User: The target is the energy transducer TonB from Rubrivivax gelatinosus.

Target sequence: PVLGVQVDQAEVLHRPALTTSPPAPRSASPTIISARSCAPTREDYPPAAVRAEATGMTRVRFNVDASGRVSGSELVRSAGPSREHKLLDRIAMSKLSQCQFKPGTDEHGNPVGGQATVEYVWNLE

Starting nanobody, numbered sequentially: QVQLVESGGGSVQAGGSLRLSCAASGRTSSIRSMAWFRQAPGKERENVAVIVWNTRVIYYAESVKGRFTISRDNAKNTVYLQMNSLKPEDTAVYYCAAFNLFGLLTTDKEQYDYWGQGTQVTVSS

Backbone model:
């Protein structure tokens, strides 16, 4: 249960290899498509957060429906404790929720809803 | 354009160590993340580790956690993968990849724009 391939789950899990994997049925998790069109850019870094030197990693878990659209989101890890970090979190969630996802699939390849975890690093360099 | 060249592959007995290098050249100032992937015969290419440029944010696949260490040398635009306690299942072609999108940390091979040609690692029993 991995994995770069398996699922975009939890940093802690953080996931395994296979030789051929016909044995256990497993669904594929949703994955982000064309993040370049939707992810935050340098211009999205708020001036207040820059002045406060707020940096960190925002981790968001998205619910993605069978069409590949985001149907819900949950902040799993804040970029930091300050008001400015929470502003960064809101921007990351808002922008990444607009991304297209390849939907998850069941063991037969049919699209199904699923969860995707996306991590976004705010840095000033 | 960014060019990536891997080196350091080879054959080693189980329990041994190897250090892979990936030298980046060209428009390297735009690189935001670098990663190692591997592909064993008959299997899909899978993420091994990711390092986000200019931060200490690092991701490892669960199958290599505690055994592999990704690092970089900013002065040489080089990323390393120190592989310890190697197992036969680590046998694969190892690829270096680079991703230029601001902030996004991803293990999804489809997001990476630049790839090296790969270096073979063979771990014998």
């Amino acid at each position: 249960p991995v994995l770069g391939v398996q699922v975009d789950q939890a940093e802690v899990l953080h996931r395994p290899a296979l030789t051929t994997s016909p044995p256990a049925p497993r669904s594929a998790s949703p994955t982000i498509i064309s993040a370049r069109s939707c992810a935050p850019t340098r211009e999205d870094y708020p001036p207040a957060a820059v002045r406060a030197e707020a940096t960190g990693m925002t981790r968001v878990r998205f619910n993605v429906d069978a069409s590949g659209r985001v149907s819900g989101s949950e902040l799993v890890r804040s970029a930091g404790p300050s008001r400015e970090h929470k502003l960064l979190d809101r921007i990351a969630m808002s922008k990444l929720s607009q991304c297209q996802f390849k939907p998850g699939t069941d063991e037969h390849g049919n699209p199904v809803g699923g969860q995707a975890t996306v991590e976004y690093v705010w840095n000033l360099e | 354009q960014v060019q990536l060249v891997e080196s350091g592959g080879g054959s080693v007995q189980a329990g041994g160590s190897l250090r892979l290098s990936c030298a980046a050249s060209g428009r390297t100032s735009s690189i935001r993340s670098m990663a190692w992937f591997r592909q064993a015969p008959g299997k899909e290419r899978e993420n091994v580790a990711v390092i986000v440029w200019n931060t200490r944010v690092i991701y490892y696949a669960e199958s290599v956690k505690g055994r592999f260490t990704i690092s970089r040398d900013n002065a040489k635009n080089t990323v390393y993968l120190q592989m310890n306690s190697l197992k036969p299942e680590d046998t694969a072609v190892y690829y270096c990849a680079a991703f230029n999108l601001f902030g996004l940390l991803t293990t999804d091979k489809e997001q990476y724009d630049y790839w090296g040609q790969g270096t073979q690692v063979t771990v014998s029993s």

Reply: All structures and binding changes here are computed, and none is confirmed by measurement.

User: Could tyrosine 59 to glutamate, phenylalanine 99 to leucine and asparagine 100 to isoleucine give the binder a tighter hold?

Reply: Yes, a tighter hold is predicted, making this the running best. In CDR2, where Tyr59 had no steady contact, Glu59 forms a salt bridge with target Arg59, though near the like-charged target Glu119. In CDR3, position 99 still lacks steady contact and position 100 still grazes target Arg36. The pose also shifts, bringing binder Leu105 against target Val121, so no single substitution gets the credit.

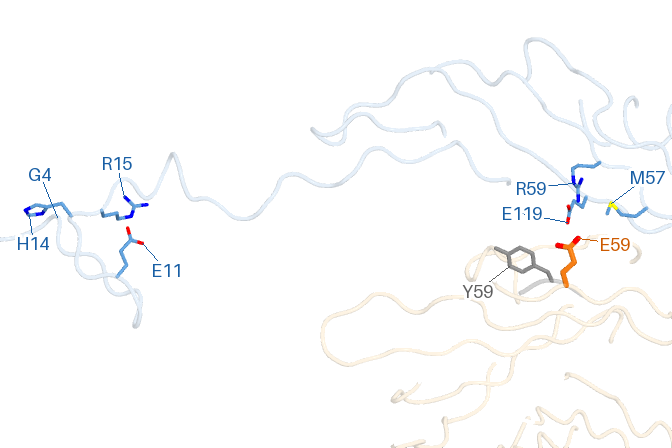
Tyrosine 59 to glutamate near target Arg59 and Glu119, with the old side chain gray, the new orange and target residues blue. In every panel, a dashed line is a polar contact in that particular model; the text goes by what most predictions agree on, which may be fewer bonds.

User: Quick check on phenylalanine 102 to leucine, aspartate 108 to serine and glutamine 111 to leucine: gain, loss or wash?

Reply: A large predicted loss, with no reliable pose. In the running best, Phe102 rests against target Thr41, Arg42 and Tyr120, Asp108 skims target Thr31 and Ile32, and Gln111 hydrogen-bonds to Ile32's backbone. Losing the ring or that bond could each matter.

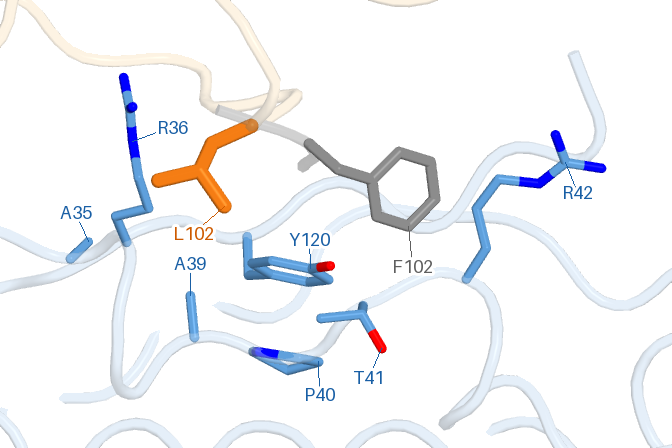
Phenylalanine 102 to leucine on the earlier pose, near target Thr41, Arg42 and Tyr120.

User: Do leucine 105 to phenylalanine, aspartate 108 to threonine and aspartate 113 to arginine strengthen binding?

Reply: No, predicted binding is far weaker, and placement is uncertain. Leu105 lay against target Glu119 and Val121, while Asp113 formed a salt bridge with target Arg36. Reversing that charge plausibly causes repulsion, but it isn't isolated.

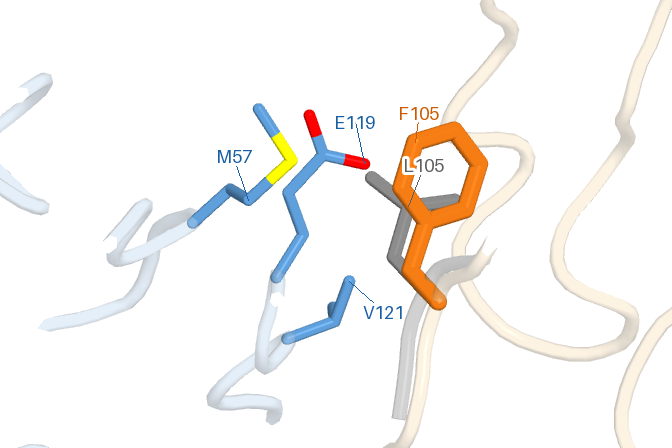
Leucine 105 to phenylalanine near target Met57, Glu119 and Val121.

User: Do phenylalanine 102 to leucine and aspartate 108 to tyrosine make a better binder?

Reply: No, a much worse one is expected, without a dependable pose. Keeping binder Gln111 is no rescue. Suspicion falls on losing Phe102's ring, though position 108 changes again too.

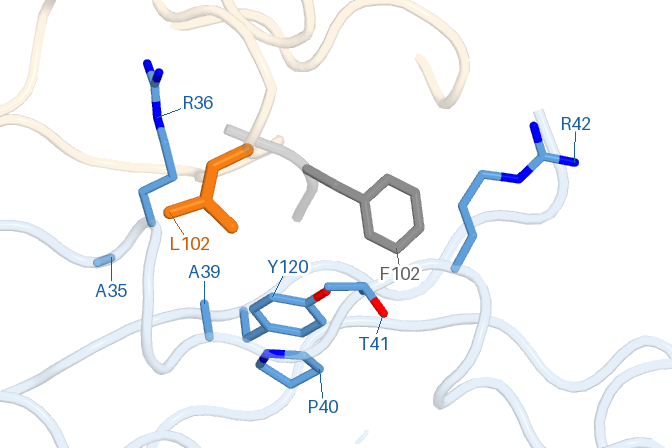
Phenylalanine 102 to leucine on the earlier pose, beside target Thr41, Arg42 and Tyr120.

User: Could glutamate 59 to tyrosine and isoleucine 100 to tryptophan tighten the hold?

Reply: No, the modelled hold is far looser and the pose unresolved. Glu59's salt bridge goes, but the starting design bound in the model with tyrosine there, so bulky tryptophan near target Arg36 seems the likelier problem.

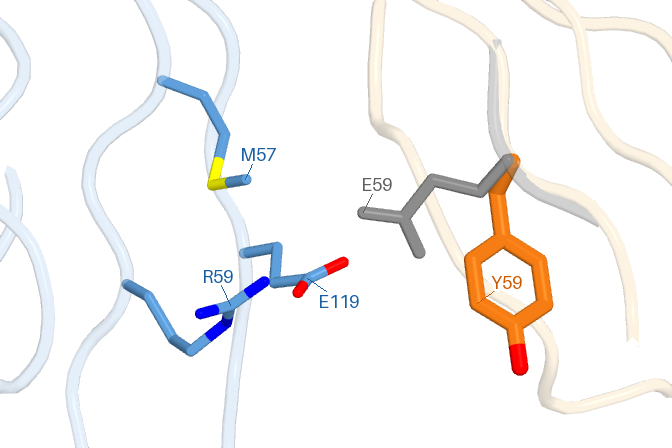
Glutamate 59 to tyrosine on the earlier pose, near target Arg59 and Glu119.

User: Leucine 105 to phenylalanine with aspartate 113 to tryptophan: gain, loss or wash?

Reply: A large computed loss, with no trustworthy placement. Again the salt bridge to target Arg36 is removed while position 105 is enlarged, so their effects can't be separated.

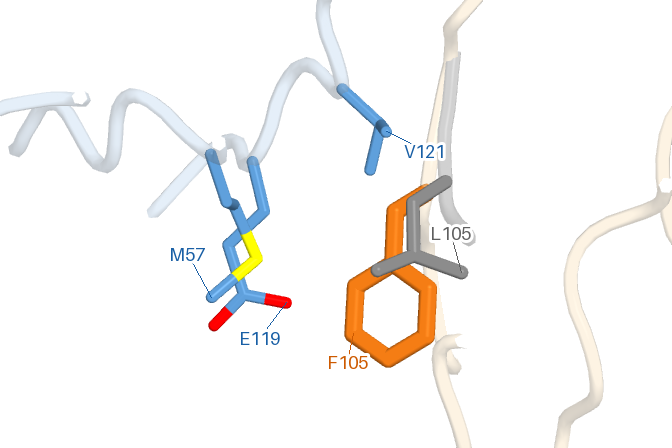
Leucine 105 to phenylalanine beside target Met57, Glu119 and Val121.

User: Does leucine 105 to lysine alone strengthen binding?

Reply: No, predicted binding weakens sharply, leaving no settled pose. Leu105 pairs its backbone with target Glu119 and leans on that residue and Val121. Lysine might seem to suit the glutamate, but this spot apparently needs a nonpolar side chain.

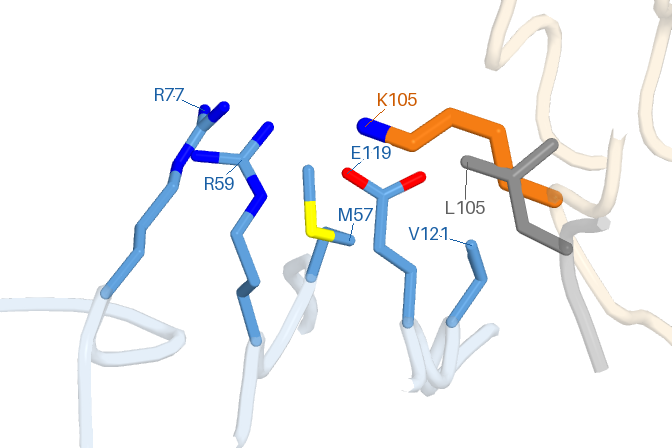
Leucine 105 to lysine on the earlier pose, near target Glu119 and Val121.

User: Does leucine 101 to valine make a better binder?

Reply: Yes, by prediction, and it becomes the running best. The smaller CDR3 side chain keeps its contact with Ala35 and Arg36 in a target helix. Binder Gln111 gains a hydrogen bond to Ala35's backbone and binder Arg32 a salt bridge with target Glu125, while binder Phe102 loses its packing against target Tyr120. Valine may let the loop settle differently.

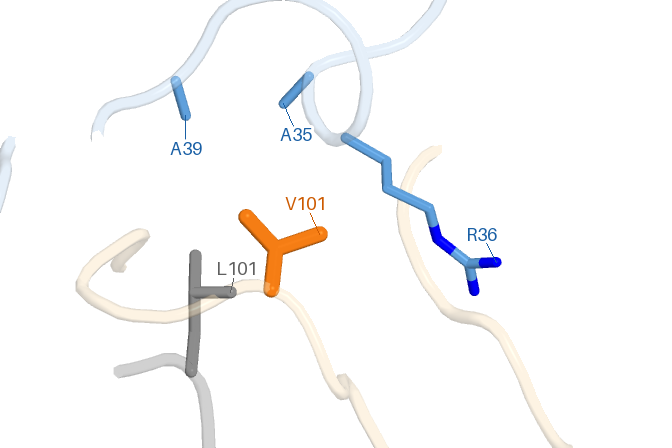
Leucine 101 to valine near target Ala35 and Arg36.

User: Could arginine 32 to asparagine and glutamate 59 to asparagine tighten the hold?

Reply: Yes, a far tighter hold is predicted, and both carry forward. Arg32 in CDR1, despite its salt bridge, sat near target Arg42, and Glu59 was near target Glu119, no longer bridging to target Arg59. Now Asn32 brushes target Asn123, Asn59 has no steady contact, and binder Phe102 reaches target Trp122. Relief of like-charge repulsion is a likely explanation.

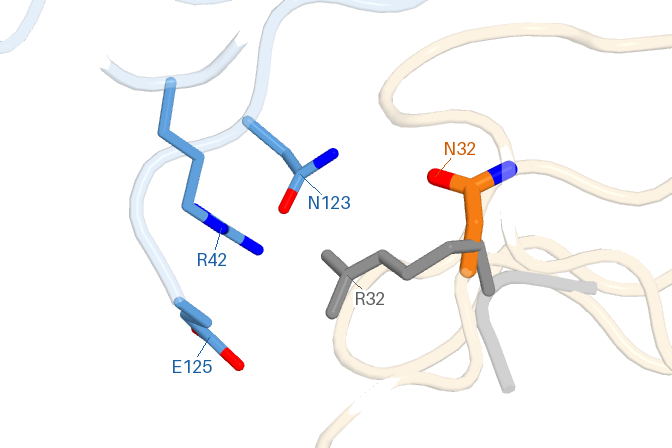
Arginine 32 to asparagine near target Arg42, Asn123 and Glu125.

User: Leucine 104 to phenylalanine: gain, loss or wash?

Reply: A predicted loss. Leu104 in CDR3 only skims target Ala35 and the strand from Val118 to Tyr120. The ring presses on target Ile32, Ala35 and Val118, but binder Phe102 loses target Trp122, so the added bulk may displace the loop.

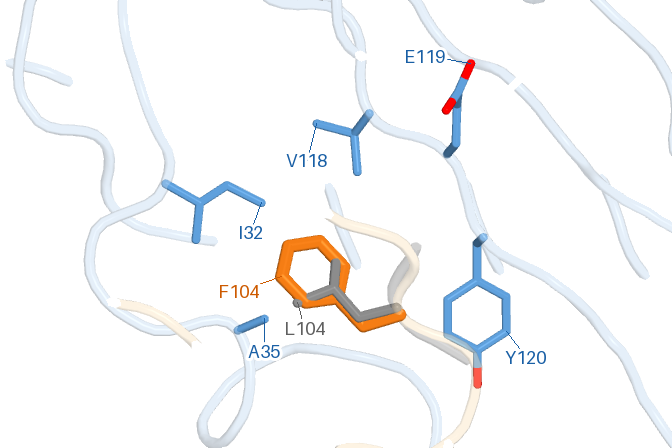
Leucine 104 to phenylalanine near target Ile32, Ala35 and Val118.

User: Do asparagine 32 to serine, asparagine 54 to valine and leucine 105 to isoleucine strengthen binding?

Reply: No, computed binding is far weaker, and the pose moves. Ser32 loses the light touch on target Asn123, while Val54 keeps target Glu125 and adds Asn123. Ile105 keeps its backbone bond to target Glu119 but no longer packs against it, and binder Val57 leaves target Val121. Branching near the backbone at 105 may fit poorly, but that isn't isolated.

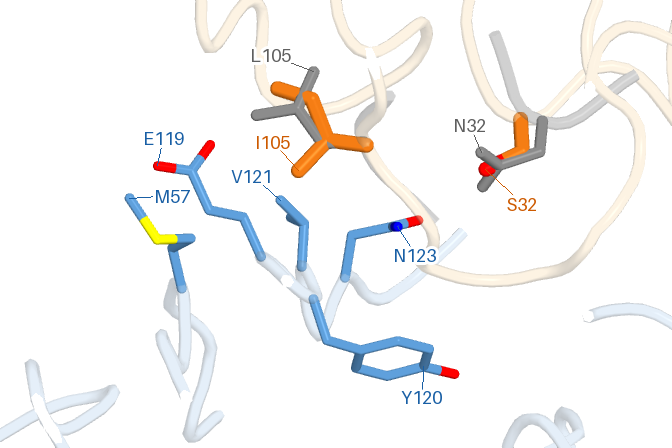
Leucine 105 to isoleucine and asparagine 32 to serine near target Glu119, Val121 and Asn123.

User: Does valine 57 to isoleucine make a better binder?

Reply: No, it's predicted to be about the same, so Val57 stays. Either side chain rests on target Val121 from CDR2, and the extra carbon finds no new partner.

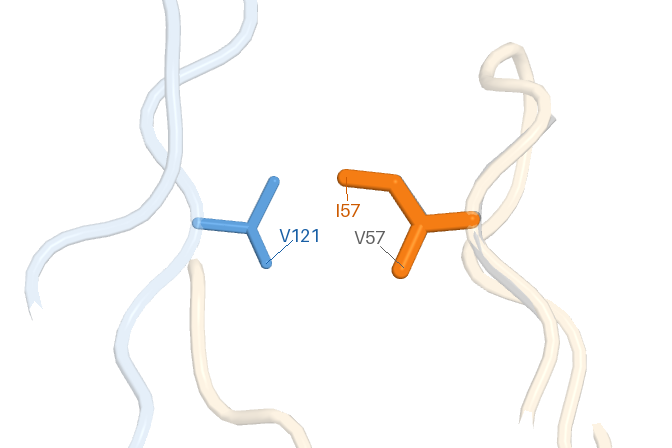
Valine 57 to isoleucine near target Val121.

User: Could valine 52 to leucine and leucine 104 to phenylalanine tighten the hold?

Reply: No, a looser hold is expected. Leu52 in CDR2 meets target Val121 as valine did, while binder Val57 loses it. Phe104 again presses on target Ile32, Ala35 and Val118, and since it hurts alone, it probably hurts here.

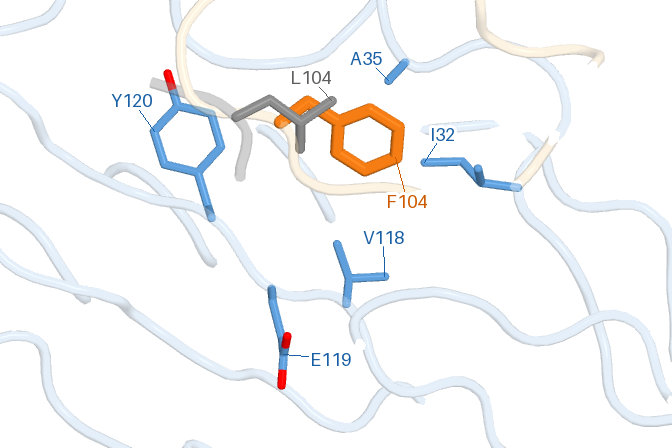
Leucine 104 to phenylalanine beside target Ile32, Ala35 and Val118.

User: Leucine 104 to isoleucine: gain, loss or wash?

Reply: A large predicted loss. Leucine's light, spread-out contacts give way to packing against target Tyr120. The contacts don't explain so big a drop, but the two side chains are isomers, so shape seems to matter.

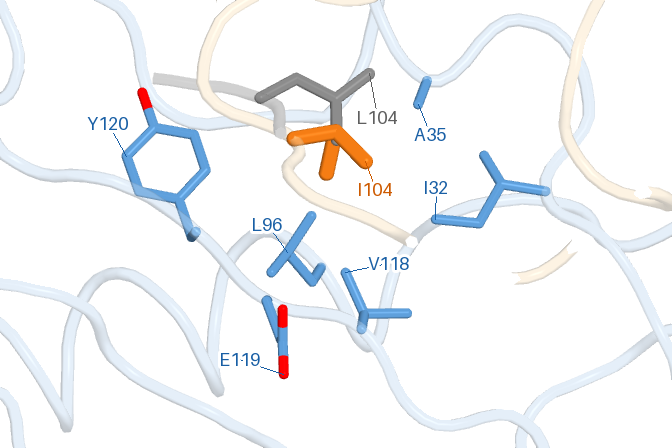
Leucine 104 to isoleucine near target Ala35, Val118 and Tyr120.

User: Do valine 52 to leucine, asparagine 54 to glycine and leucine 105 to phenylalanine strengthen binding?

Reply: Yes, predicted binding strengthens, giving a new running best. Leu52 stays on target Val121, which binder Val57 leaves, and Gly54 only grazes target Glu125, where asparagine packed. Phe105 trades Val121 for target Met57, a good partner for a ring, and keeps its packing and backbone bond with target Glu119. Credit can't be divided, but the earlier Phe105 losses now point more toward removing binder Asp113.

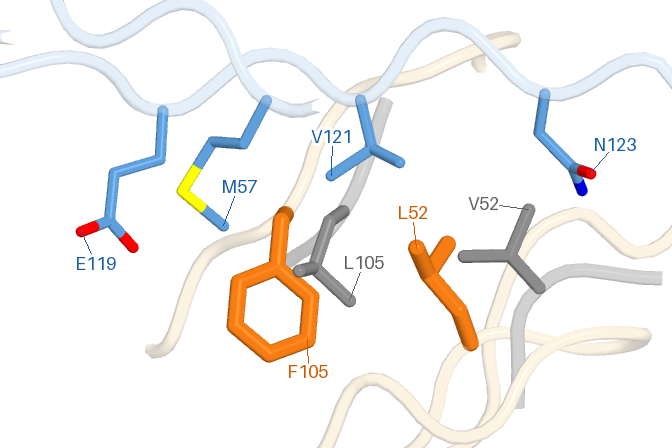
Leucine 105 to phenylalanine and valine 52 to leucine near target Met57, Glu119 and Val121.

User: Does phenylalanine 102 to leucine alone make a better binder?

Reply: No, a far worse one in the prediction. Leucine keeps target Thr41, Arg42 and the backbone bond to Tyr120, but loses target Tyr45 and Trp122. Binder Gln111 also loses its bond to target Ala35. The ring appears necessary to reach those aromatic residues.

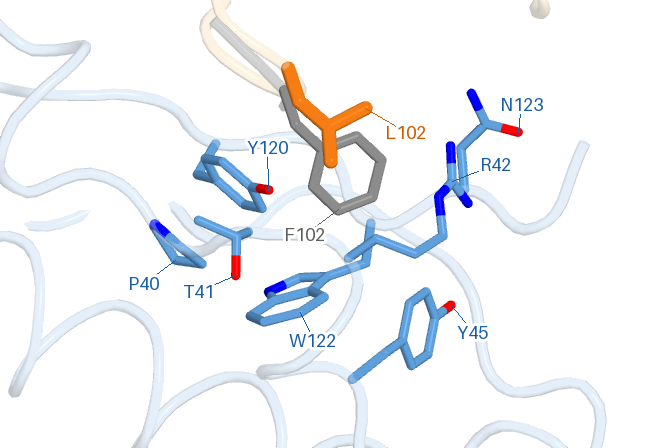
Phenylalanine 102 to leucine near target Arg42, Tyr45 and Trp122.

User: Could glycine 54 to phenylalanine, phenylalanine 102 to methionine and leucine 104 to valine tighten the hold?

Reply: No, the modelled hold is far looser, with no credible pose. The mutant removes Phe102's ring, branches position 104 near its backbone and adds bulk near target Glu125. The first two resemble earlier costly substitutions.

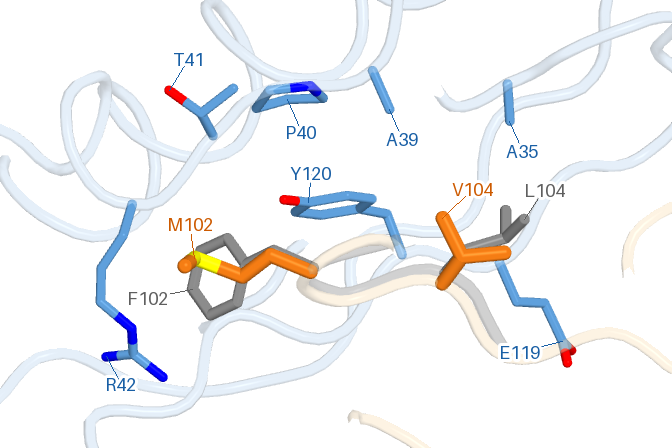
Phenylalanine 102 to methionine and leucine 104 to valine on the earlier pose, near target Arg42 and Tyr120.

User: Glycine 54 to aspartate, leucine 104 to arginine and aspartate 108 to arginine: gain, loss or wash?

Reply: A large predicted loss, with placement undetermined. All three positions touched the target only lightly. Asp54 could repel target Glu125, and Arg104 would put a long, charged side chain in a largely nonpolar spot, but neither is isolated.

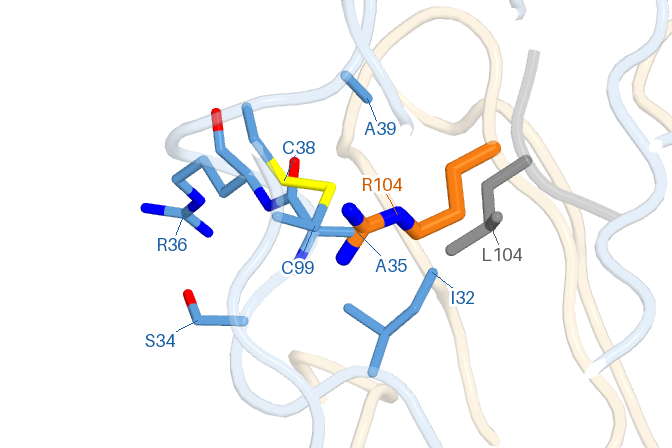
Leucine 104 to arginine on the earlier pose, near target Ile32, Ala35 and Arg36.

User: Which design is best overall, and what does this target want?

Reply: The mutant that adds Leu52, Gly54 and Phe105, carrying forward Asn32, Asn59, Leu99, Ile100 and Val101. It is predicted to bind far better than the start, with a confidently modelled interface.

Final sequence: QVQLVESGGGSVQAGGSLRLSCAASGRTSSINSMAWFRQAPGKERENVAVILWGTRVINYAESVKGRFTISRDNAKNTVYLQMNSLKPEDTAVYYCAALIVFGLFTTDKEQYDYWGQGTQVTVSS

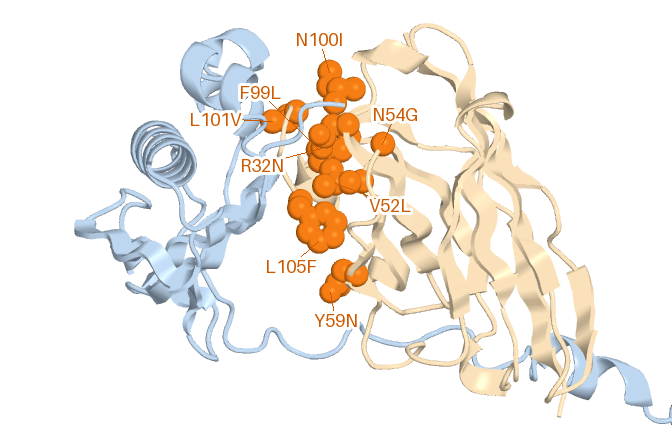
The final complex, with the target pale blue, the binder pale orange and side chains that differ from the start as orange spheres.

The predictions favor a CDR3 whose backbone, at positions 102, 103 and 105, hydrogen-bonds to the target strand from Glu119 to Val121. They favor an aromatic Phe102 against target Thr41, Arg42, Tyr45 and Trp122, leucine at 104, and leucine or phenylalanine at 105. At the target's Ala35 and Arg36, the preferred design offers aliphatic Ile100, compact Val101, a salt bridge from Asp113 and hydrogen bonding from Gln111, though the last two are never varied alone. CDR2 supports this with nonpolar Leu52 on target Val121 and Thr55 on target Asn123.

The predictions disfavor losing the ring at binder position 102, adding bulk or branching near the backbone at 104, and placing lysine at 105. They also favor neutral side chains at binder positions 32 and 59 over charges that sit near like charges on the target.